# Refining a nanobody against a 2Fe-2S domain protein

The target, a 2Fe-2S iron-sulfur cluster binding domain-containing protein from the Terrabacteria group: MAPKAGNDRLYQVVFDLPGGARTIEIGGDEFLLDAARRAGIKLPSLCERGWCCTCAVKVLSGTIDQSASLRYYEEDRRAGFALICTGRPRSDLSLRPGAVEEMRAHRDTSHLPVPRGTRAPHITSLPEQPS

The starting binder, a 122-residue nanobody: QVQLQESGGGLVQAGGSLRLSCAVSGSSISFLYMGWYRQAPGKQREFVASIDSGGITNYRDSVKGRFTISRDNAKNTVYLQMNSLKPEDTAVYYCNALFEDPDDPDYFELYWGQGTQVTVSS

Here is the predicted structure of the unmutated complex.
């Protein structure tokens, strides 16, 4: 039995940042947040489980696989949002980061859960990434 | 207060196997969304595997078919069976728990363990 090649294609991903757009190549088996971090692009994150919406981006163009996300709904995809901590590219992408408040407003309007954050000041482990 | 303690790390040769354990206190794992993350020196942490409260699993693509997350509710413990280990799997492995309050689904708590070192020699 030959190993099946995963999604080894490289995609052009544009991050539309306040200081100017950054374009990087990201593999189809990579999480978008991980790849951005390797390129020195600082982006918001907290839970890194595809739940809390902190890593939300607006998808300006392209498609993203969200199957690793704990709480990602079809309504989110249709409204043009993605959670990049657990999202993998499936096409070339153009993304606008920093969309957490827009995504929360969308969740509220759609009668979907609106994560308000965490109250766990005693959670120990890896340092939080600055936003 | 939920607390997580990882164990089972160590030194192993490439191609070998290890089983990590995450013992949980302060809550039943049946109410928790459990996961494993890892961080290599000088790199940012990355997702490895998760198991939700209903038992549904997810994996990072690079570990699919090699790693298996499981749980034992009687022992209140989550496991990561790691087979066919490669040097690139070398990292500190962290257990992670997310609690979703059933009475307030907008709220969550996030807990991390202390980590256990896995070193895979070539």
């Amino acid at each position: 039995m030959a190993p099946k090649a995963g999604n080894d294609r490289l995609y052009q991903v544009v991050f539309d940042l306040p200081g100017g757009a950054r374009t990087i190549e990201i593999g189809g088996d990579e999480f978008l947040l991980d790849a951005a971090r390797r390129a020195g692009i600082k982006l918001p994150s907290l839970c890194e489980r595809g739940w809390c919406c902190t890593c939300a981006v607006k998808v300006l163009s392209g498609t993203i696989d969200q199957s690793a996300s704990l709480r990602y709904y079809e309504e989110d995809r249709r409204a043009g949002f993605a959670l990049i901590c657990t999202g993998r590219p499936r096409s070339d992408l153009s993304l606008r980061p920093g969309a957490v408040e827009e995504m929360r407003a969308h969740r509220d309007t759609s009668h979907l859960p609106v994560p308000r954050g965490t109250r766990a000041p005693h959670i120990t482990s890896l340092p939080e990434q600055p936003s | 207060q939920v607390q997580l303690q990882e164990s089972g790390g160590g030194l192993v040769q490439a191609g070998g196997s290890l089983r990590l354990s995450c013992a949980v206190s302060g809550s039943s794992i049946s109410f928790l969304y459990m996961g494993w993350y890892r961080q290599a020196p000088g790199k940012q942490r990355e997702f490895v595997a998760s198991i939700d409260s209903g038992g549904i699993t997810n994996y990072r693509d690079s570990v699919k078919g090699r790693f298996t997350i499981s749980r034992d509710n009687a022992k209140n413990t989550v496991y990561l069976q790691m087979n066919s280990l490669k040097p690139e799997d070398t990292a500190v492995y962290y257990c992670n728990a997310l609690f979703e309050d059933p009475d307030d689904p907008d709220y969550f708590e996030l807990y991390w363990g202390q980590g256990t070192q896995v070193t895979v020699s070539s």

Residues are numbered sequentially along each chain, without an antibody numbering scheme. The site consists mostly of loops. Target Arg49, Trp51, Leu70 and Arg71 meet the binder's CDR1 and CDR3, and more of CDR3 lies along target Arg116 to Arg119. CDR2 reaches target Ala68 and Arg88, while the framework meets target Phe31, Asp34 and Leu126.

All structures and binding effects here are computed, not measured. Every swap is in the binder, and each design is compared with the baseline, the best design so far.

## 1. Y107I/L110R

The Y107I/L110R variant is predicted to lose affinity. In the baseline's CDR3, Tyr107 rests against target Arg119, and Leu110 grazes target Leu46, Cys47 and Ile123. The variant cannot be placed reliably. A charge may suit those largely nonpolar neighbors poorly, but either swap could be responsible, and both are dropped.

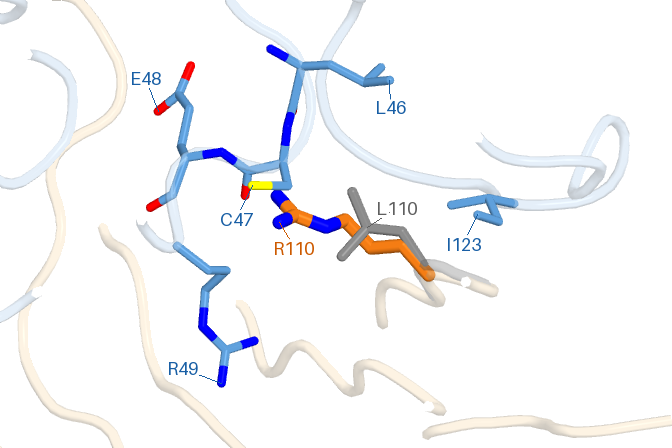
L110R, laid onto the earlier pose near target Cys47, Arg49 and Ile123, with the old side chain gray, the new one orange and target residues blue. These views use one predicted model apiece and draw its polar contacts as dashes; the description keeps to bonds found in a majority of the models.

## 2. Y33R

One would expect Y33R to bind more weakly than the baseline. Tyr33, in CDR1, lies against target Leu70 and hydrogen-bonds to target Arg71 and, through its backbone, Arg49. With arginine, the binding geometry becomes uncertain, plausibly because another positive charge is unwelcome between those arginines. Tyr33 stays.

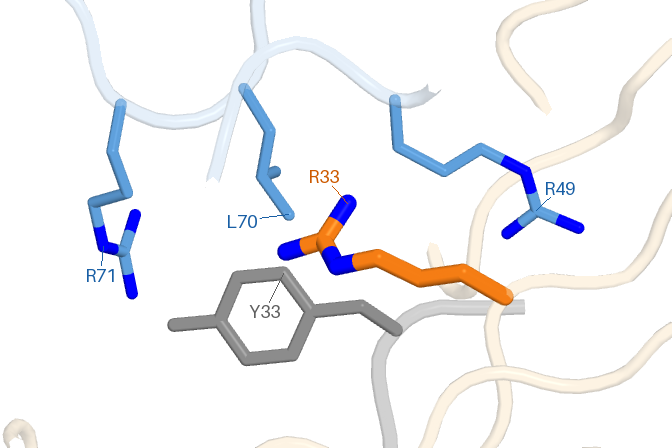
Y33R with target Arg49, Leu70 and Arg71.

## 3. G35W

Under G35W, the modelled interface becomes stronger. Gly35 in CDR1 hardly reaches target Arg49, whereas tryptophan presses against both Arg49 and Leu70, probably filling vacant space. The binder also shifts: its Asn58 gains hydrogen bonds to target Ser67, while its Arg60 loses a salt bridge to target Asp34. This becomes the baseline.

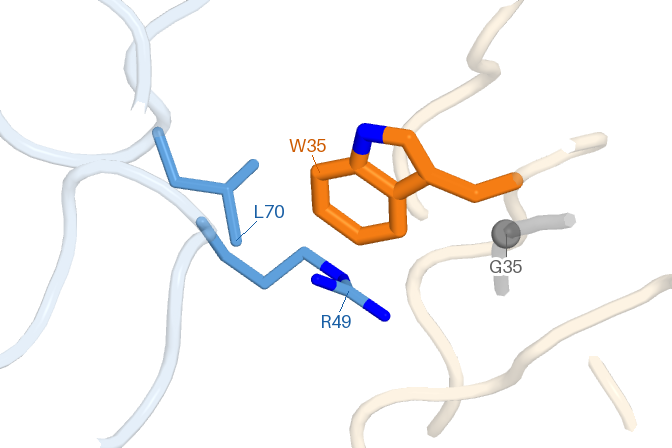
G35W with target Arg49 and Leu70.

## 4. N58Q/D101Y/Y107T

N58Q/D101Y/Y107T yields a looser binder in the prediction. In CDR2, Gln58 loses the hydrogen bonds that asparagine makes to target Ser67 and Arg88. In CDR3, Tyr101 replaces a salt bridge to target Arg119 with simple packing, and Thr107 keeps only Arg119 from tyrosine's contact with target residues 116–119. Any of these losses could matter, and the baseline stands.

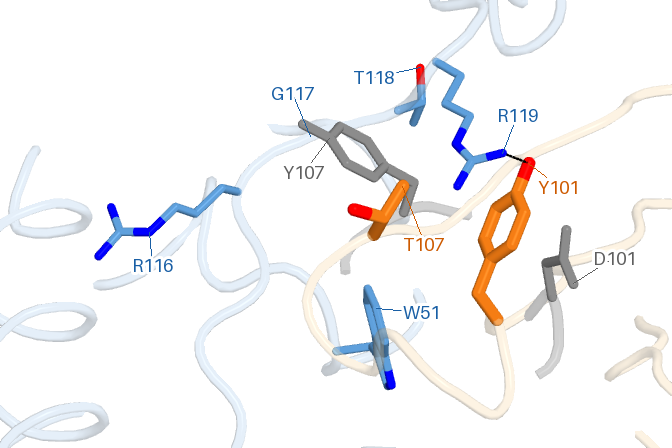
Y107T and D101Y with target Trp51 and Arg116 through Arg119.

## 5. D52N

The D52N mutant is predicted to bind more avidly than the baseline. Neither residue at this CDR2 position holds a steady target contact, and elsewhere binder Asp61 loses a salt bridge to target Arg90, so the contacts do not explain the gain. Removing the negative charge may itself help. Asn52 carries forward.

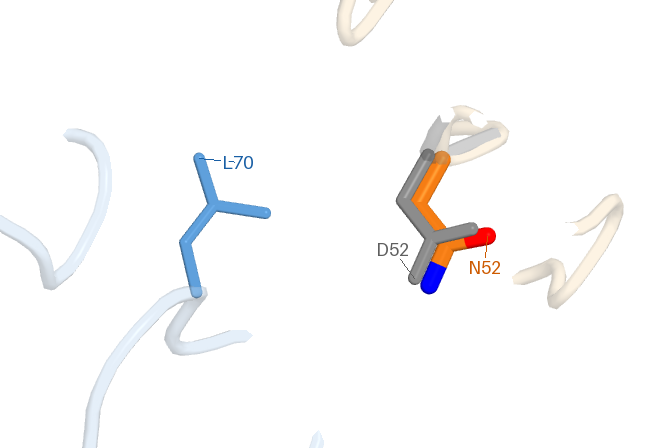
D52N with target Leu70.

## 6. N58W/L110F

The N58W/L110F variant suffers a large loss of predicted affinity. Baseline Asn58 hydrogen-bonds to target Ser67 and Arg88, and Leu110 nestles against target Cys47, Arg49 and Ile123. With both replaced, no dependable binding arrangement emerges. Either ring might be too bulky for its place, and neither is kept.

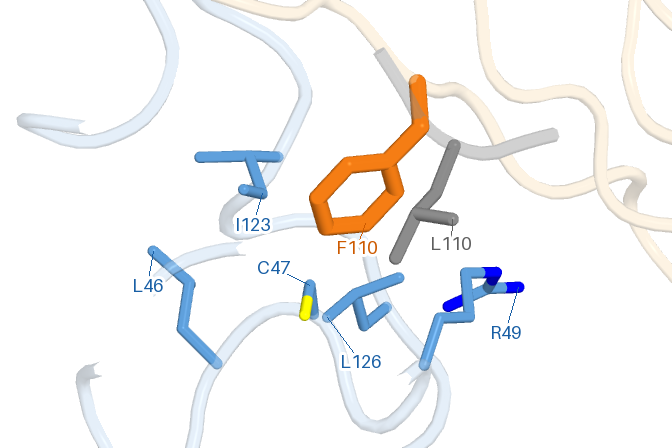
L110F with target Cys47, Arg49 and Ile123.

## 7. D104A/F108L

One would expect D104A/F108L to bind far more weakly. In CDR3, Asp104 forms a salt bridge with target Arg119, while Phe108 sits among target Leu46, Cys47, Trp51, Gly117 and Thr118. The variant has no trustworthy placement. Losing the charge, the ring or both may unseat the loop, and the baseline is retained.

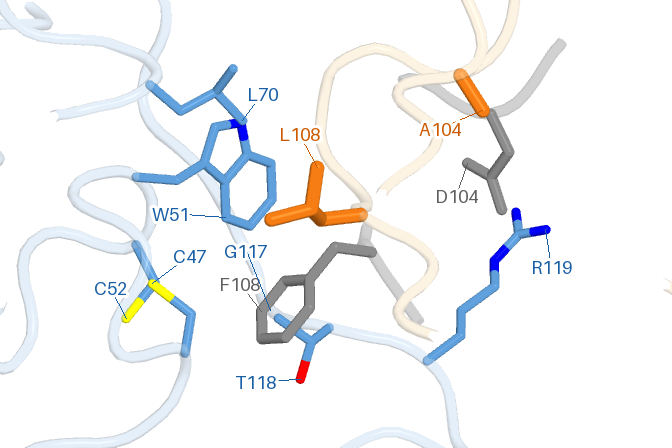
F108L and D104A with target Cys47, Trp51, Thr118 and Arg119.

## 8. L98V/D101Y/D104N

Under L98V/D101Y/D104N, the computed interface weakens. Shortening CDR3's Leu98 to valine preserves contact with target Arg49 but gives up Leu70. Both aspartates' salt bridges to target Arg119 vanish, and their replacements find no steady partner. Lost packing and lost charge pairing are both plausible causes, so all three swaps are set aside.

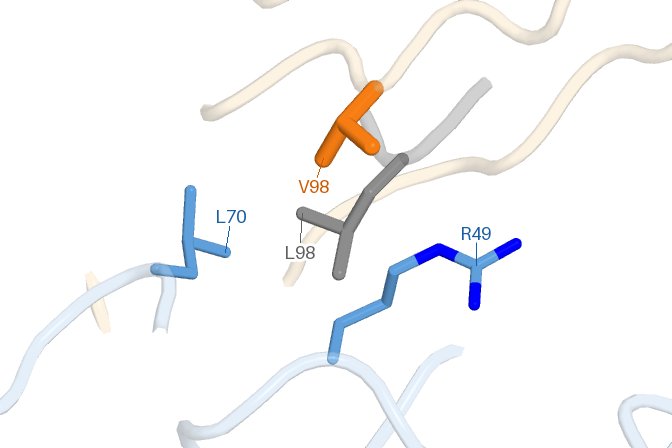
L98V with target Arg49 and Leu70.

## 9. W35F/E100H

W35F/E100H yields a binder predicted to be looser. Phe35 still meets target Arg49 and Leu70. His100 in CDR3 remains against target Trp51, but lacks glutamate's hydrogen bond to it and the salt bridge to target Arg71. Those losses suggest position 100, although the smaller ring at 35 may contribute. The baseline is unchanged.

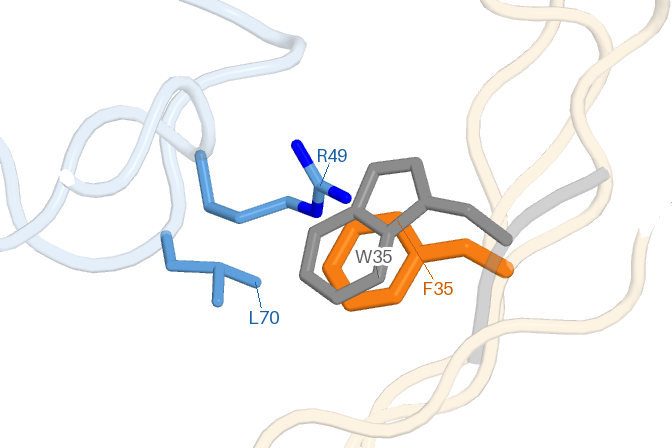
W35F with target Arg49 and Leu70.

## 10. N52R/L110M

The N52R/L110M mutant is expected to bind more avidly than the baseline. Unlike asparagine, the long Arg52 reaches the target, hydrogen-bonding to the backbone of Leu70. Met110 keeps contact with target Arg49 but loses Cys47 and Ile123 in this model. The new bond may help, though the two effects cannot be separated. Both swaps enter the baseline.

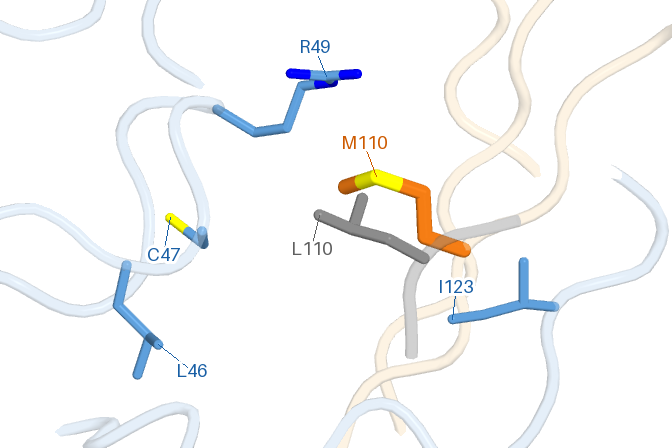
L110M with target Cys47, Arg49 and Ile123.

## 11. Y33H/N96S

The Y33H/N96S variant gains predicted affinity. His33 stays against target Leu70 but gives up tyrosine's hydrogen bond to the target Ala68 backbone. Ser96 in CDR3 hydrogen-bonds to target Arg49, as asparagine does. Binder Leu98 regains contact with target Leu70, so smaller side chains may let the surfaces settle together, but the contacts offer no clear explanation. Both are kept.

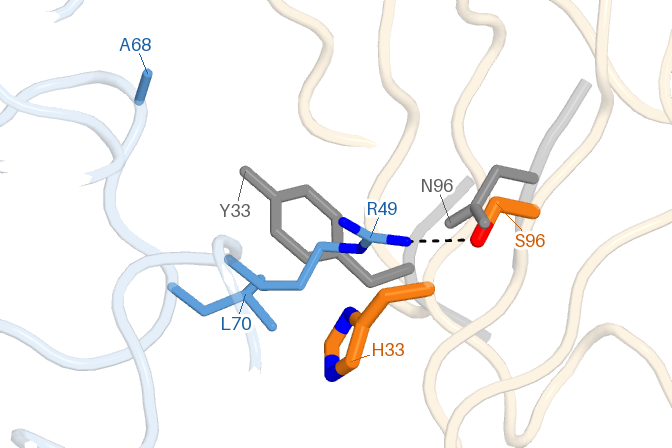
Y33H and N96S with target Arg49, Ala68 and Leu70.

## 12. I56R/N58I/D106T

One would expect I56R/N58I/D106T to bind more tightly. In CDR2, Arg56 reaches the target Ser67 backbone, which Ile56 does not, supplying a hydrogen bond like the one Asn58 gives up. Ile58 still rests against target Ala68. In CDR3, Thr106 extends backbone pairing with target Arg116 to Gly117. No swap can be credited alone, and all three join the baseline.

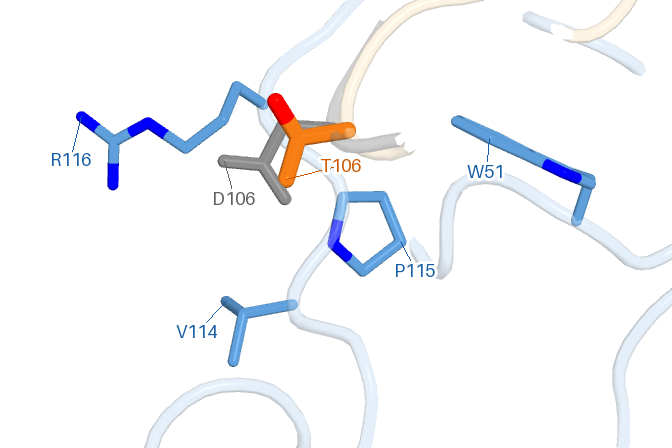
D106T with target Trp51, Val114, Pro115 and Arg116.

## 13. Y107T

Under Y107T, the modelled interface is about as strong as before. Threonine gives up tyrosine's broad contact with target Arg116 through Thr118, but stays against Arg119 and hydrogen-bonds to it. That bond may offset the lost surface. The result hints that the other swaps caused the decline in design 4, although that baseline differs. Tyr107 remains.

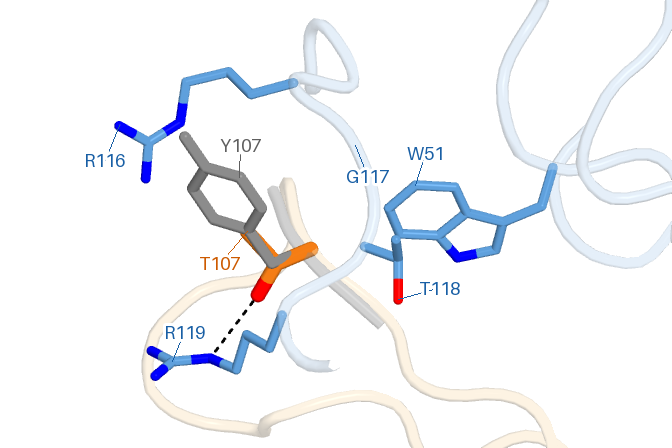
Y107T with target Trp51 and Arg116 through Arg119.

## 14. Y107F

Y107F yields a binder roughly equivalent to the baseline in predicted affinity. Phenylalanine covers the same target stretch, Arg116 to Arg119, suggesting that tyrosine's hydroxyl adds little. With nothing gained, the swap is not adopted.

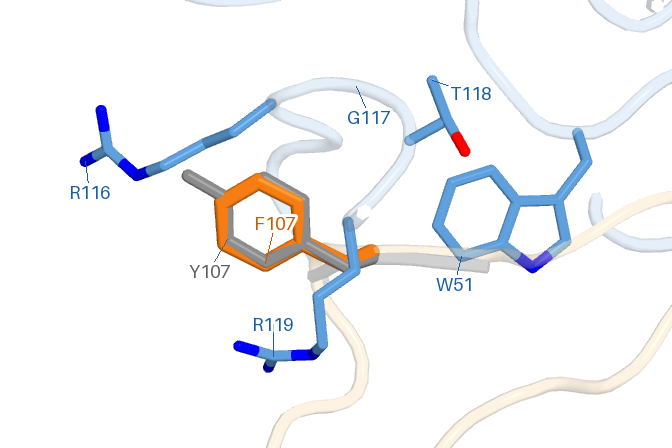
Y107F with target Trp51 and Arg116 through Arg119.

## 15. Y59S/D101A

The Y59S/D101A mutant is predicted to bind much as the baseline does. Ser59 in CDR2 loses the backbone hydrogen bond to target Arg88. Asp101 has no steady partner in this baseline, and alanine only brushes target Arg119. Neither original side chain appears essential here, but the baseline stays.

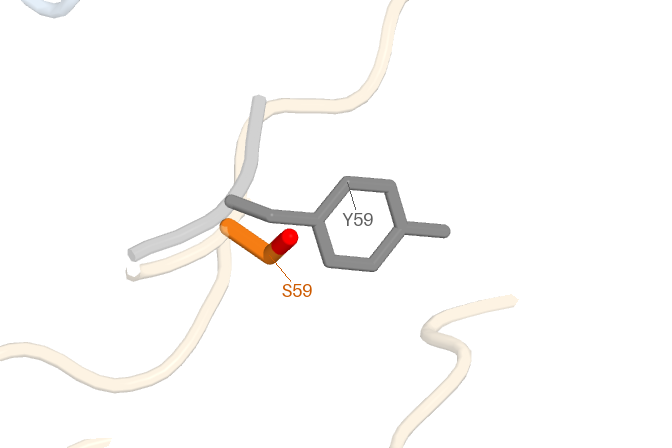
Y59S, with no target residue close enough to be drawn.

## 16. R52D

The R52D variant loses predicted affinity. In this baseline, Arg52 hydrogen-bonds to the backbone of target Ala68 and Ser69 and leans on Leu70. Aspartate is short, cannot donate hydrogen bonds to backbone carbonyls, and only skims Leu70. Together with design 5, this suggests that an acid suits the position poorly. Arg52 is retained.

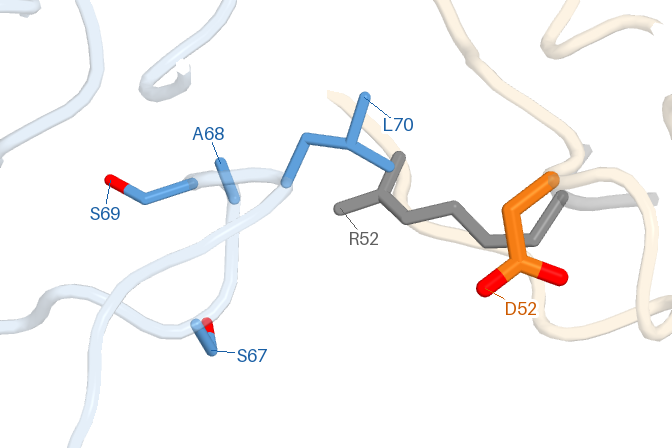
R52D with target Ser67 through Leu70.

## 17. F108H

One would expect F108H to bind more weakly. Histidine keeps contact with target Trp51 and Thr118 but loses Cys47, Gly117 and Ile123, and its backbone pairs with target Arg119 instead of Gly117. A smaller, more polar ring probably fills this hydrophobic niche less well. Design 7 is consistent with that reading, and Phe108 stays.

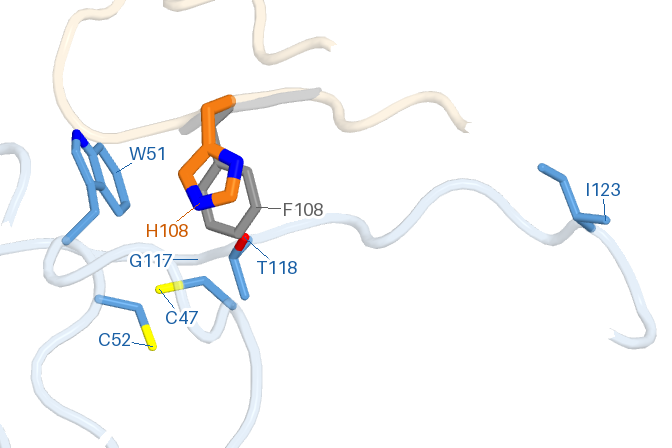
F108H with target Cys47, Trp51, Gly117, Thr118 and Ile123.

## 18. T106Y

Under T106Y, the computed interface is essentially neither stronger nor weaker. Both residues lie against target Arg116 and pair with the backbone of Arg116 and Gly117. A grip made largely through the main chain would explain the tolerance for such different side chains. Thr106 is kept.

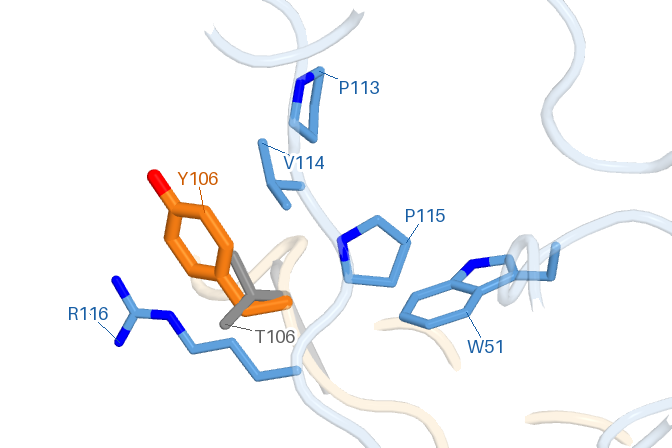
T106Y with target Trp51 and Pro113 through Arg116.

## The resulting binder

Design 12 is the best overall, carrying Y33H/G35W/D52R/I56R/N58I/N96S/D106T/L110M. Its interface is modelled with confidence, and it is predicted to bind far better than the starting nanobody.

Its sequence: QVQLQESGGGLVQAGGSLRLSCAVSGSSISFLHMWWYRQAPGKQREFVASIRSGGRTIYRDSVKGRFTISRDNAKNTVYLQMNSLKPEDTAVYYCSALFEDPDDPTYFEMYWGQGTQVTVSS

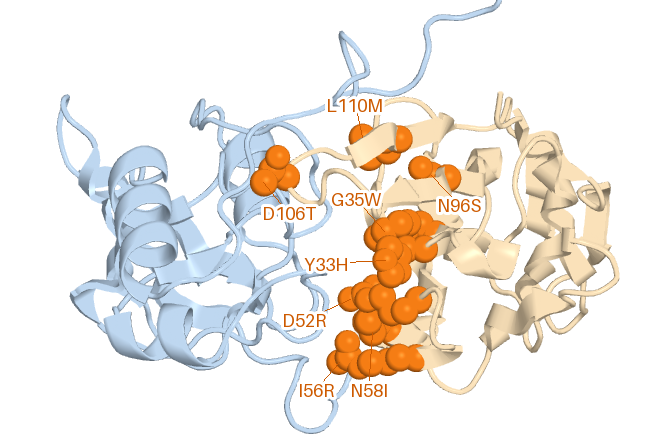
The whole final complex, with the target pale blue, the binder pale orange and side chains that differ from the start as orange spheres.

## What this target wants from a binder

Around target Arg49 and Leu70, the predictions favor a large aromatic at binder position 35, supported by Leu98, with Tyr37 and Ser96 hydrogen-bonding to Arg49. Histidine is accommodated at 33, while arginine there is disfavored. Along the target backbone from Ser67 to Ser69, they favor long hydrogen-bond donors: arginine at 52 and possibly at 56. Avoid aspartate at 52.

In CDR3, the predictions favor phenylalanine at 108, against target Cys47, Trp51 and Ile123. Acids at 100 and 104 pair with target Arg71 and Arg119 and look worth keeping, although neither is tested alone. Similarly tentative evidence favors leucine or methionine at 110 over arginine or phenylalanine, and asparagine or isoleucine at 58 over glutamine or tryptophan.

Positions 106 and 107 allow more choice, as 59 and 101 appear to in the final design. What the predictions favor, then, is a hydrophobic center that is well filled, with acids facing the target's arginines and donors facing its exposed backbone.